# A nanobody against Roseimaritima cytidine deaminase

An aspartate sits midway along a helix near the N-terminus of cytidine deaminase from Roseimaritima, with a glutamate one turn before it and another aspartate one turn after. This acidic stretch is part of the site examined here with a 121-residue nanobody.

Target sequence: MPAPQPSPPQLAELIDAALDARRRAYAPYSRFAVGAAIRTVGGQIFQGCNVENASSGVGICAERTAGVAAVAAGEQEWQAIAIALRGGGTPCGVCRQFLSEFAAELTVISVDAAAPEHPYRVFQLAELYPHGFTRRDLAPSATSATSPPGDPPRNRS

Starting nanobody: QVQLVETGGGSVQAGDSLTLSCAASERIDSIVAMGWYRQVPGKEREPVAALGILKGKTNYADSVEGRFTISRDNAKNTMYLRMSSLKPEDTAVYYCAALVSEGPYGAQYYWGQGTQVTVSS

Backbone model:
């Protein structure tokens, strides 16, 4: 039942898929191309790249592009994602929230696409933002029951 | 309709070397990575080695690191797995795999038919 981390050869295959996807990025405004590849628990690989827009709020990141491709194919359980960009990096907050919807445990591989040999680092998604927004945070009775404790300043005897 | 054909399997003794080859039946322009997997009867296929096409980077399973070498001859469009210091636990059917970027859903694996490697003690 657990979704184990990819083995070294599987991790390498996923990295190469992310690097390949990066070559198709549409990033004319920032010139900052990003590729991503998701490996599902069943072993399928879905690729994505960032697609920019003249209005910055309309664009979509590589991680979400790969994720929507996986979901559209009926695959909602994910083992790992590789993300390839200049200098390496981790998913932004929007992409972290998106990814966490589909995998409680997700291996994230951050690949420096510009450096020789494409060095990479491996993380668990939870390590990057351990208190991300989840479905449990939307429970209807989950109101802030904690008022700040606030006794007025005391008059000391 | 792409077929991968493995050759070079056989029976050897522990400590021997053996080289497997994998050729495609036709050219695949969108190959992202190639690799070798192996399967012992009753178990799932396990990855052994991978080779990235873009930069030629290699990666190996811990159990074969230092003993196996994956390589590619671009002129012949053939991938190899050189297996040295073979052990009885390397006995398996070895499959060539190609990860090909195509279609609207990303990448797809193509598999060979497998070649038997048997290592006697």
């Amino acid at each position: 039942m657990p979704a184990p981390q990819p083995s070294p050869p599987q991790l390498a295959e996923l990295i190469d898929a992310a690097l390949d996807a990066r070559r198709r990025a549409y990033a004319p405004y920032s010139r900052f191309a990003v590729g991503a590849a998701i490996r599902t628990v069943g072993g399928q690989i879905f690729q994505g790249c960032n697609v920019e827009n003249a209005s910055s709020g309309v664009g979509i990141c590589a991680e979400r592009t790969a994720g929507v491709a996986a979901v559209a194919a009926g695959e909602q359980e994910w083992q790992a994602i590789a993300i390839a960009l200049r200098g390496g990096g981790t998913p932004c907050g929007v992409c972290r929230q998106f990814l966490s919807e589909f995998a409680a445990e997700l291996t994230v591989i951050s690949v420096d696409a510009a450096a020789p040999e494409h060095p990479y680092r491996v993380f668990q998604l939870a390590e990057l933002y351990p208190h991300g927004f989840t479905r449990r945070d939307l429970a209807p009775s989950a109101t802030s029951a904690t008022s700040p404790p606030g006794d007025p300043p005391r008059n000391r005897s | 309709q792409v077929q991968l054909v493995e050759t070079g399997g056989g029976s050897v003794q522990a400590g021997d070397s053996l080289t497997l080859s994998c050729a495609a039946s036709e050219r695949i322009d969108s190959i992202v990575a190639m690799g070798w997997y192996r399967q012992v009867p009753g178990k799932e296929r396990e990855p052994v080695a991978a080779l990235g096409i873009l930069k030629g980077k290699t990666n190996y399973a811990d159990s074969v690191e230092g003993r196996f070498t994956i390589s590619r001859d671009n002129a012949k469009n053939t991938m190899y797995l050189r297996m040295s210091s073979l052990k009885p636990e390397d006995t398996a059917v070895y499959y060539c795999a190609a990860l090909v970027s195509e279609g609207p859903y990303g990448a797809q694996y193509y598999w060979g038919q497998g070649t038997q490697v048997t290592v006697s003690s």

All structures are computed, as is every verdict on whether a mutation helps binding, harms it or leaves it alone. Each trial mutates the parent sequence, the best design so far. Numbering runs sequentially along each chain, without an antibody scheme. The starting nanobody cannot be placed on the target with confidence.

## Trial 1: L54I

Predicted binding is greatly improved by L54I, which becomes the parent sequence. The nanobody now takes a defined position, with Ile54 in CDR2 lying against the target's Leu19 and Asp20 and hydrogen-bonding through its backbone to Asp16. Isoleucine branches closer to the backbone than leucine and may steady the loop, though there is no reliable earlier structure for comparison.

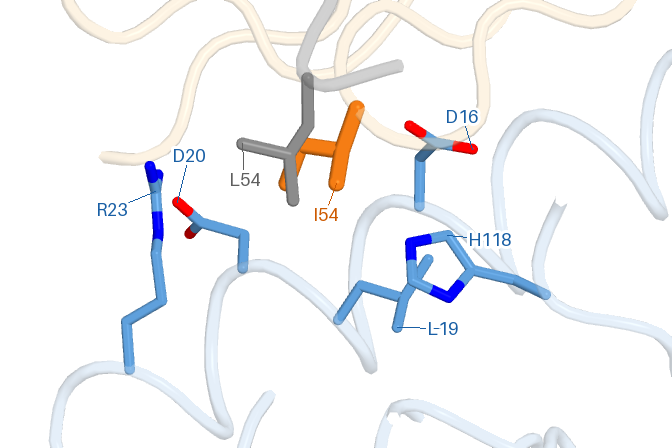
L54I near the target's Asp16, Leu19 and Asp20, with the old side chain gray, the new one orange and target residues blue. Throughout, dashed lines are the polar contacts of just the one model drawn; the text goes by what most predictions agree on, which may be fewer bonds.

## Trial 2: V32T

V32T ranks far lower, and the model no longer settles on a binding mode. Val32 in CDR1 rests on the target's Asp16, Ala17 and Asp20. Threonine has nearly the same shape but replaces a methyl with a hydroxyl, so this spot appears to need a nonpolar surface despite its acidic neighbors.

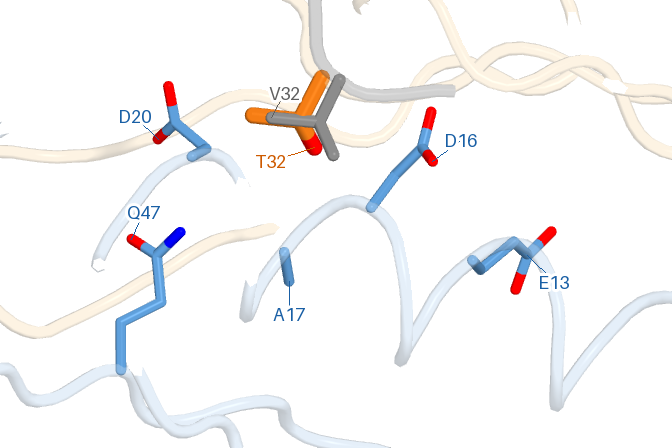
V32T beside the target's Asp16, Ala17 and Asp20.

## Trial 3: K57S+Y105E

K57S+Y105E is predicted to be very harmful, leaving the complex uncertain. In the parent sequence, Lys57 in CDR2 forms a salt bridge with the target's Glu117, while Tyr105 in CDR3 touches Ala69 and pairs backbone to backbone with Gln47. The mutations remove a complementary charge and trade a ring for an acid; either could be responsible.

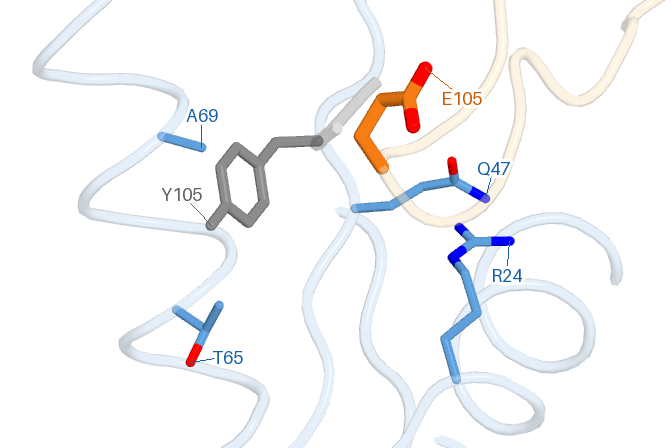
Y105E laid onto the parent's pose, near the target's Gln47 and Ala69.

## Trial 4: G52K+Y109S

G52K+Y109S is expected to reduce affinity sharply, and no dependable complex emerges. Gly52 in CDR2 only grazes the target's Asp16, where a lysine may lack room despite its suitable charge. Tyr109 in CDR3 covers the target's Glu13 and Ile45 and hydrogen-bonds to Glu13, and serine is probably too short for either job.

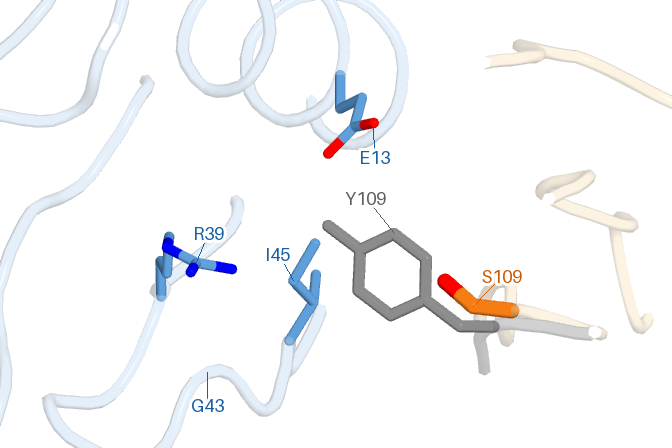
Y109S laid onto the parent's pose, near the target's Glu13 and Ile45.

## Trial 5: A50Y+Y105L

With A50Y+Y105L, predicted binding is much reduced and the nanobody's placement becomes unclear. Ala50 in CDR2 sits against the target's Pro9, so a tyrosine could crowd the start of the helix. Leucine at binder position 105 stays hydrophobic but lacks the flat ring that meets the target's Ala69. The two effects cannot be separated.

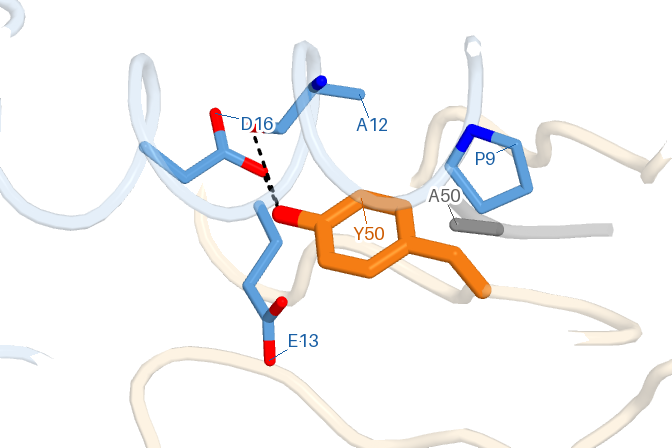
A50Y near the target's Pro9, Ala12 and Glu13.

## Trial 6: L99K+S101A

The CDR3 pair L99K+S101A ranks far lower and yields no trustworthy structure. Leu99 nestles against the target's Glu13 and Ile45, and Ser101 hydrogen-bonds to its Asp20 and Gln47. Alanine gives up the hydroxyl, while lysine brings a charge to a hydrophobic contact, perhaps at a cost that nearby Glu13 cannot repay.

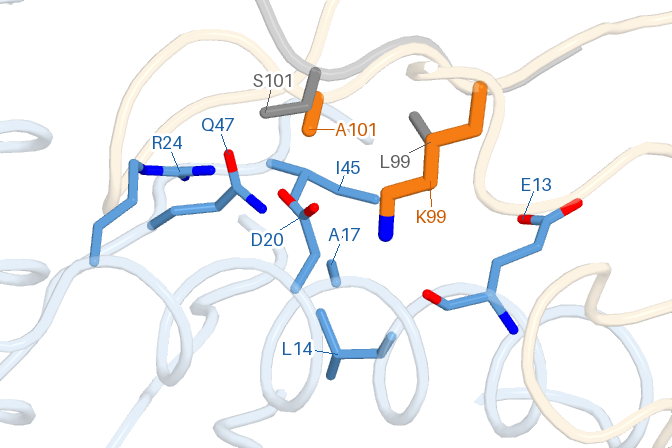
L99K+S101A laid onto the parent's pose, near the target's Glu13, Asp20, Ile45 and Gln47.

## Trial 7: S101L

S101L alone is predicted to be very harmful, with no clear docking position. Leucine cannot make serine's hydrogen bonds to the target's Asp20 and Gln47, and its bulk may well be too much for the space between them.

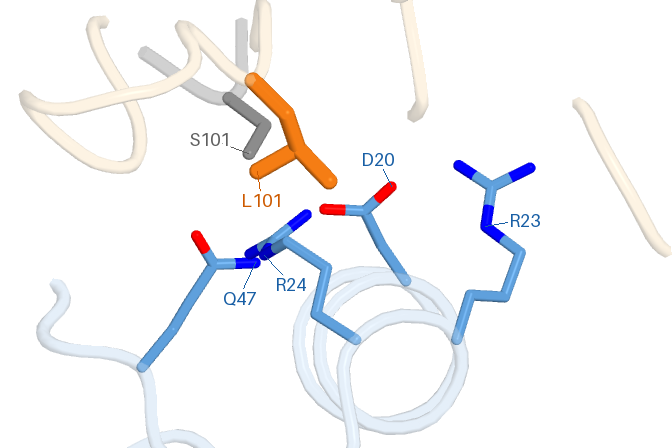
S101L laid onto the parent's pose, near the target's Asp20 and Gln47.

## Trial 8: K55I+G106H

K55I+G106H is expected to enhance affinity, and both mutations are carried forward. In CDR2, Ile55 keeps the backbone hydrogen bond to the target's Asp16 and packs against Asp16 and His118, giving up lysine's contacts with Glu117 and Tyr120. In CDR3, Gly106 merely brushes the target's Ile45–Gln47 strand, whereas His106 hydrogen-bonds to Gln44 and leans on Phe46. The binder's Asn59 also gains a hydrogen bond to the backbone of the target's Pro8. Fuller coverage of the strand is a plausible benefit, but neither mutation is tested alone.

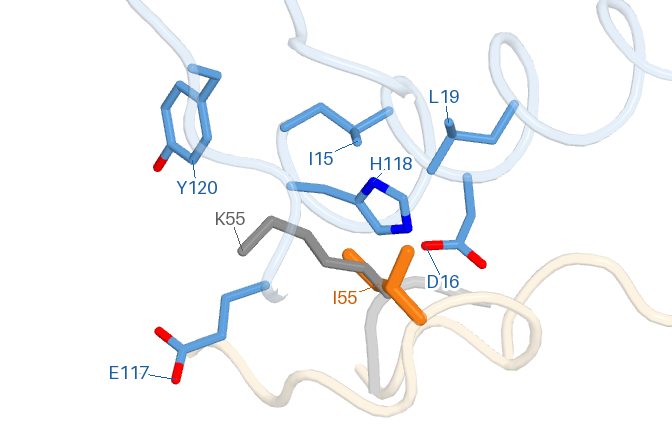
K55I among the target's Asp16, Glu117, His118 and Tyr120.

## Trial 9: I54H+L99H

Predicted binding falls steeply with I54H+L99H, and the interface is unresolved. Ile54 loses its modelled seat on the target's Leu19 and Asp20, as does Leu99 on Glu13 and Ile45. A rigid, polar imidazole may be a poor substitute for an aliphatic side chain at either place.

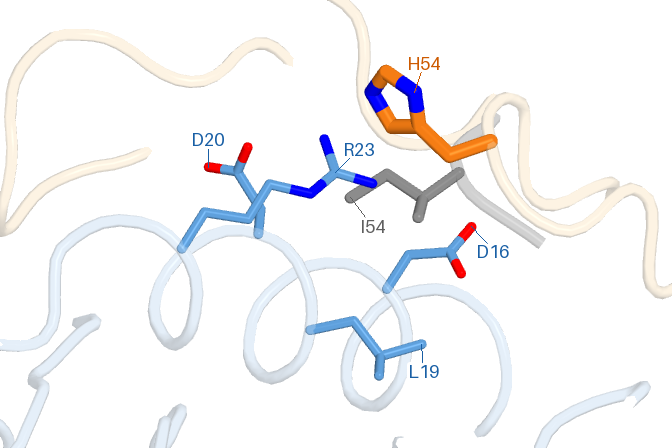
I54H near the target's Asp16, Leu19 and Asp20.

## Trial 10: S101Y

S101Y ranks far lower, with no convincing complex. Tyrosine offers a hydroxyl, but one held well beyond the spot where serine meets the target's Asp20 and Gln47. Together with the leucine result, this suggests a size limit.

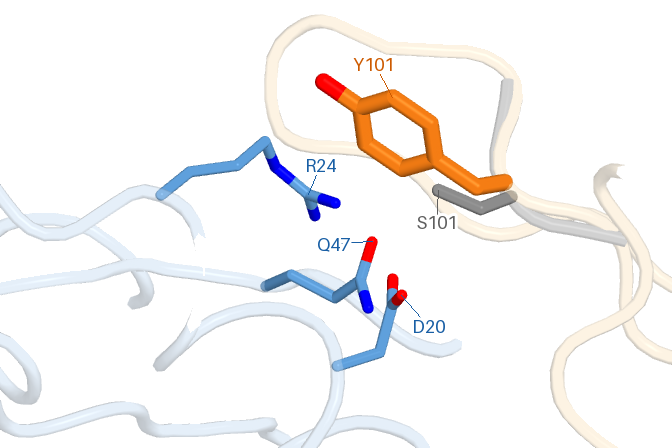
S101Y near the target's Asp20, Arg24 and Gln47.

## Trial 11: H106S+Y109I

H106S+Y109I is predicted to be strongly harmful, and the binding mode is lost. In the parent sequence, His106 engages the target's Gln44 and Phe46, while Tyr109 lies on Glu13 and Ile45 and hydrogen-bonds to Glu13 and Arg39. Both rings go at once, probably leaving CDR3 with too little surface against the target.

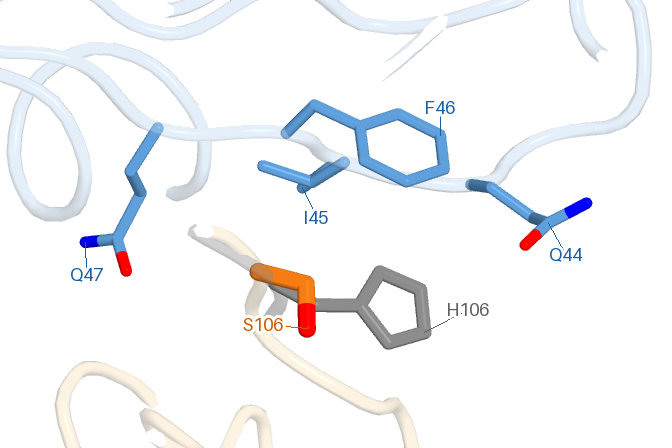
H106S beside the target's Gln44 and Phe46.

## Trial 12: V32E

V32E is expected to reduce affinity greatly, and the nanobody has no reliable placement. Glutamate brings a negative charge to valine's place against the target's Asp16, Ala17 and Asp20. Repulsion likely adds to the loss of nonpolar packing suggested by threonine.

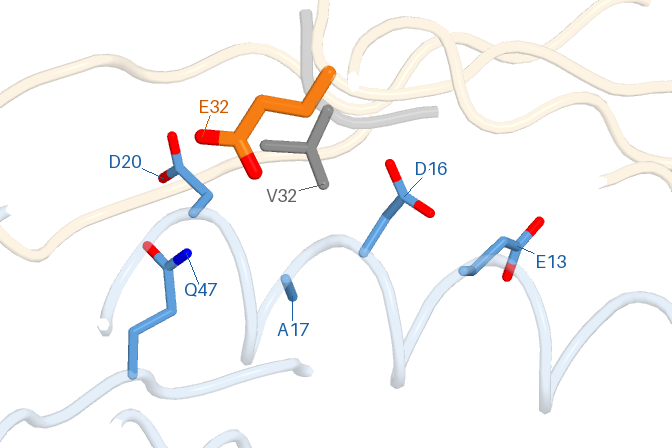
V32E laid onto the parent's pose, near the target's Asp16, Ala17 and Asp20.

## Trial 13: I53T+I55R

Predicted binding is much improved by I53T+I55R, giving a new parent sequence. Both CDR2 positions keep their backbone hydrogen bonds to the target's Asp16. Arg55 extends isoleucine's packing to the target's Ile15, Leu19 and Tyr120, and hydrogen-bonds to the backbone of Glu117 and His118. The binder's Ala50 also reaches the target's Glu13, and Ile54 reaches Arg23. Arginine's long stem and polar tip seem suited to bridging helix and loop, although Thr53 may share the credit.

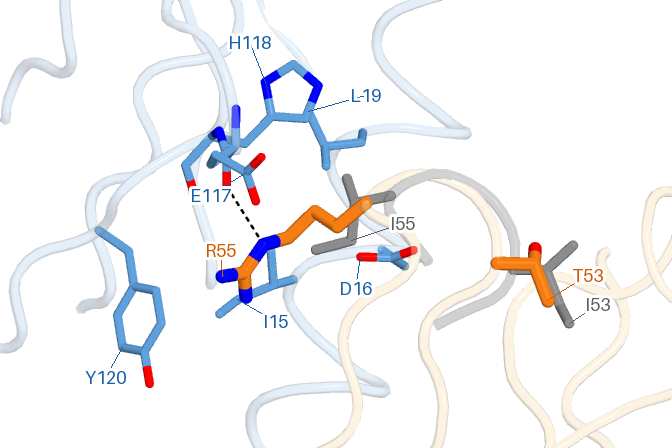
I53T+I55R near the target's Asp16, Leu19, Glu117, His118 and Tyr120.

## Trial 14: I54E+Y109R

I54E+Y109R ranks far lower, though a complex is still modelled. Glu54 forms a salt bridge with the target's Arg23, but sits close to the like charge of Asp20 and keeps only Leu19 of isoleucine's packing partners. Arg109 pairs with the target's Glu13 and bonds to the Gly43 backbone, but approaches Arg39 and loses tyrosine's packing on Ile45. Arg55 also slips off the target's Tyr120. The salt bridges apparently cannot offset repulsion and lost packing.

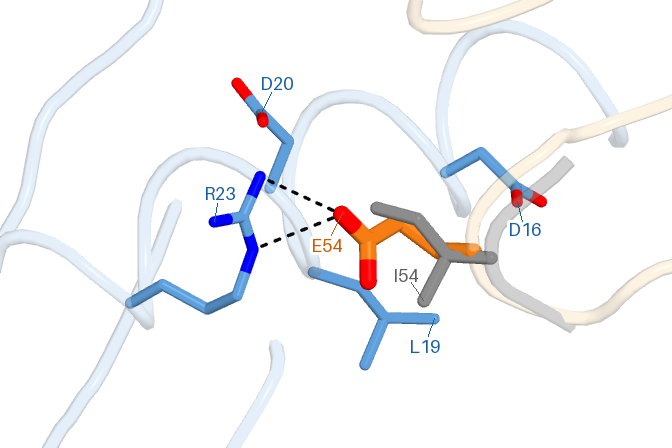
I54E among the target's Leu19, Asp20 and Arg23.

## Trial 15: N59Q+Y109F

With N59Q+Y109F, predicted binding is essentially unchanged, so the parent sequence stays. Gln59 in CDR2 retains asparagine's contacts with the target's Pro8 and Ala12 and adds a hydrogen bond to Tyr120. Phe109 loses the hydrogen bond to the target's Glu13 but still covers Glu13 and Ile45, suggesting that the ring matters more than the hydroxyl. Arg55 exchanges its bonds to the target's loop backbone for a salt bridge with Asp16.

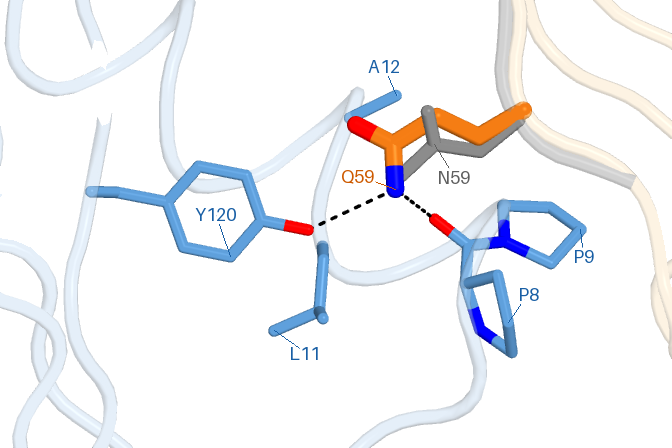
N59Q near the target's Pro8, Ala12 and Tyr120.

## Trial 16: V32I+S101A

V32I+S101A is predicted to be harmless but no advance, and is not kept. Ile32 meets the target's Asp16, Ala17 and Asp20 as valine does. Ala101 loses the hydrogen bond to Gln47 and makes only faint contact, while Arg55 lets go of the target's loop backbone. Small size thus seems more important than the hydroxyl at position 101, which points to L99K as the likelier problem in trial 6, although the parent sequences differ.

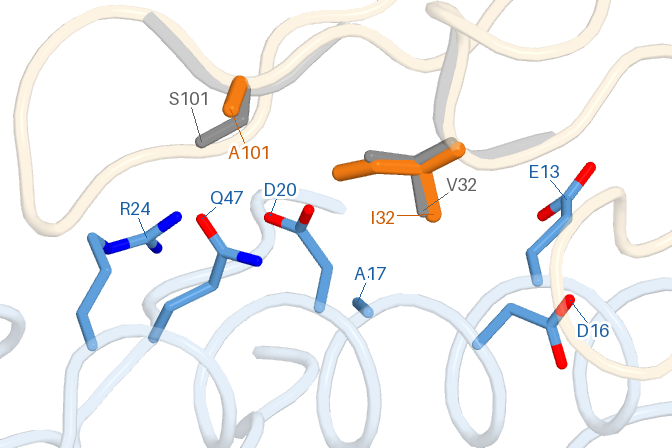
V32I+S101A near the target's Asp16, Ala17, Asp20 and Gln47.

## What the target wants from a binder

The best design comes from trial 13 and carries I53T+L54I+K55R+G106H relative to the start. It ranks far higher than the starting nanobody, with a confidently predicted interface.

Final nanobody: QVQLVETGGGSVQAGDSLTLSCAASERIDSIVAMGWYRQVPGKEREPVAALGTIRGKTNYADSVEGRFTISRDNAKNTMYLRMSSLKPEDTAVYYCAALVSEGPYHAQYYWGQGTQVTVSS

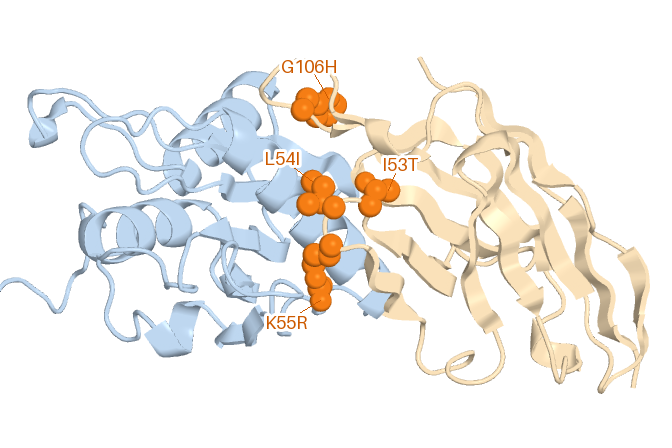
The final complex, with the target pale blue, the nanobody pale orange and side chains that differ from the start as orange spheres.

The predictions favor a CDR2 whose backbone at positions 53–55 grips the target's Asp16, with isoleucine at 54 and, alongside Thr53, an arginine at 55 reaching toward His118 and Tyr120. Binder Lys57 complements the target's Glu117, and an amide at 59 meets Pro8. Position 32 does best with valine or isoleucine against the helix.

In CDR3, the favored design pairs the backbone of Tyr105 and Ala107 with the target's Gln47 and Ile45, and sets His106 against Gln44 and Phe46. Leu99 and an aromatic ring at 109 cover the target's Glu13 and Ile45, while position 101 stays small.

The models argue against polar side chains at binder position 32 and bulk at 101. Less certainly, because the mutations come in pairs, they disfavor large residues at 50 and 52 and polar or charged replacements at 54, 99 and 109. Acidic as this helix is, close nonpolar packing and backbone hydrogen bonds appear to serve it better than salt bridges gained at their expense.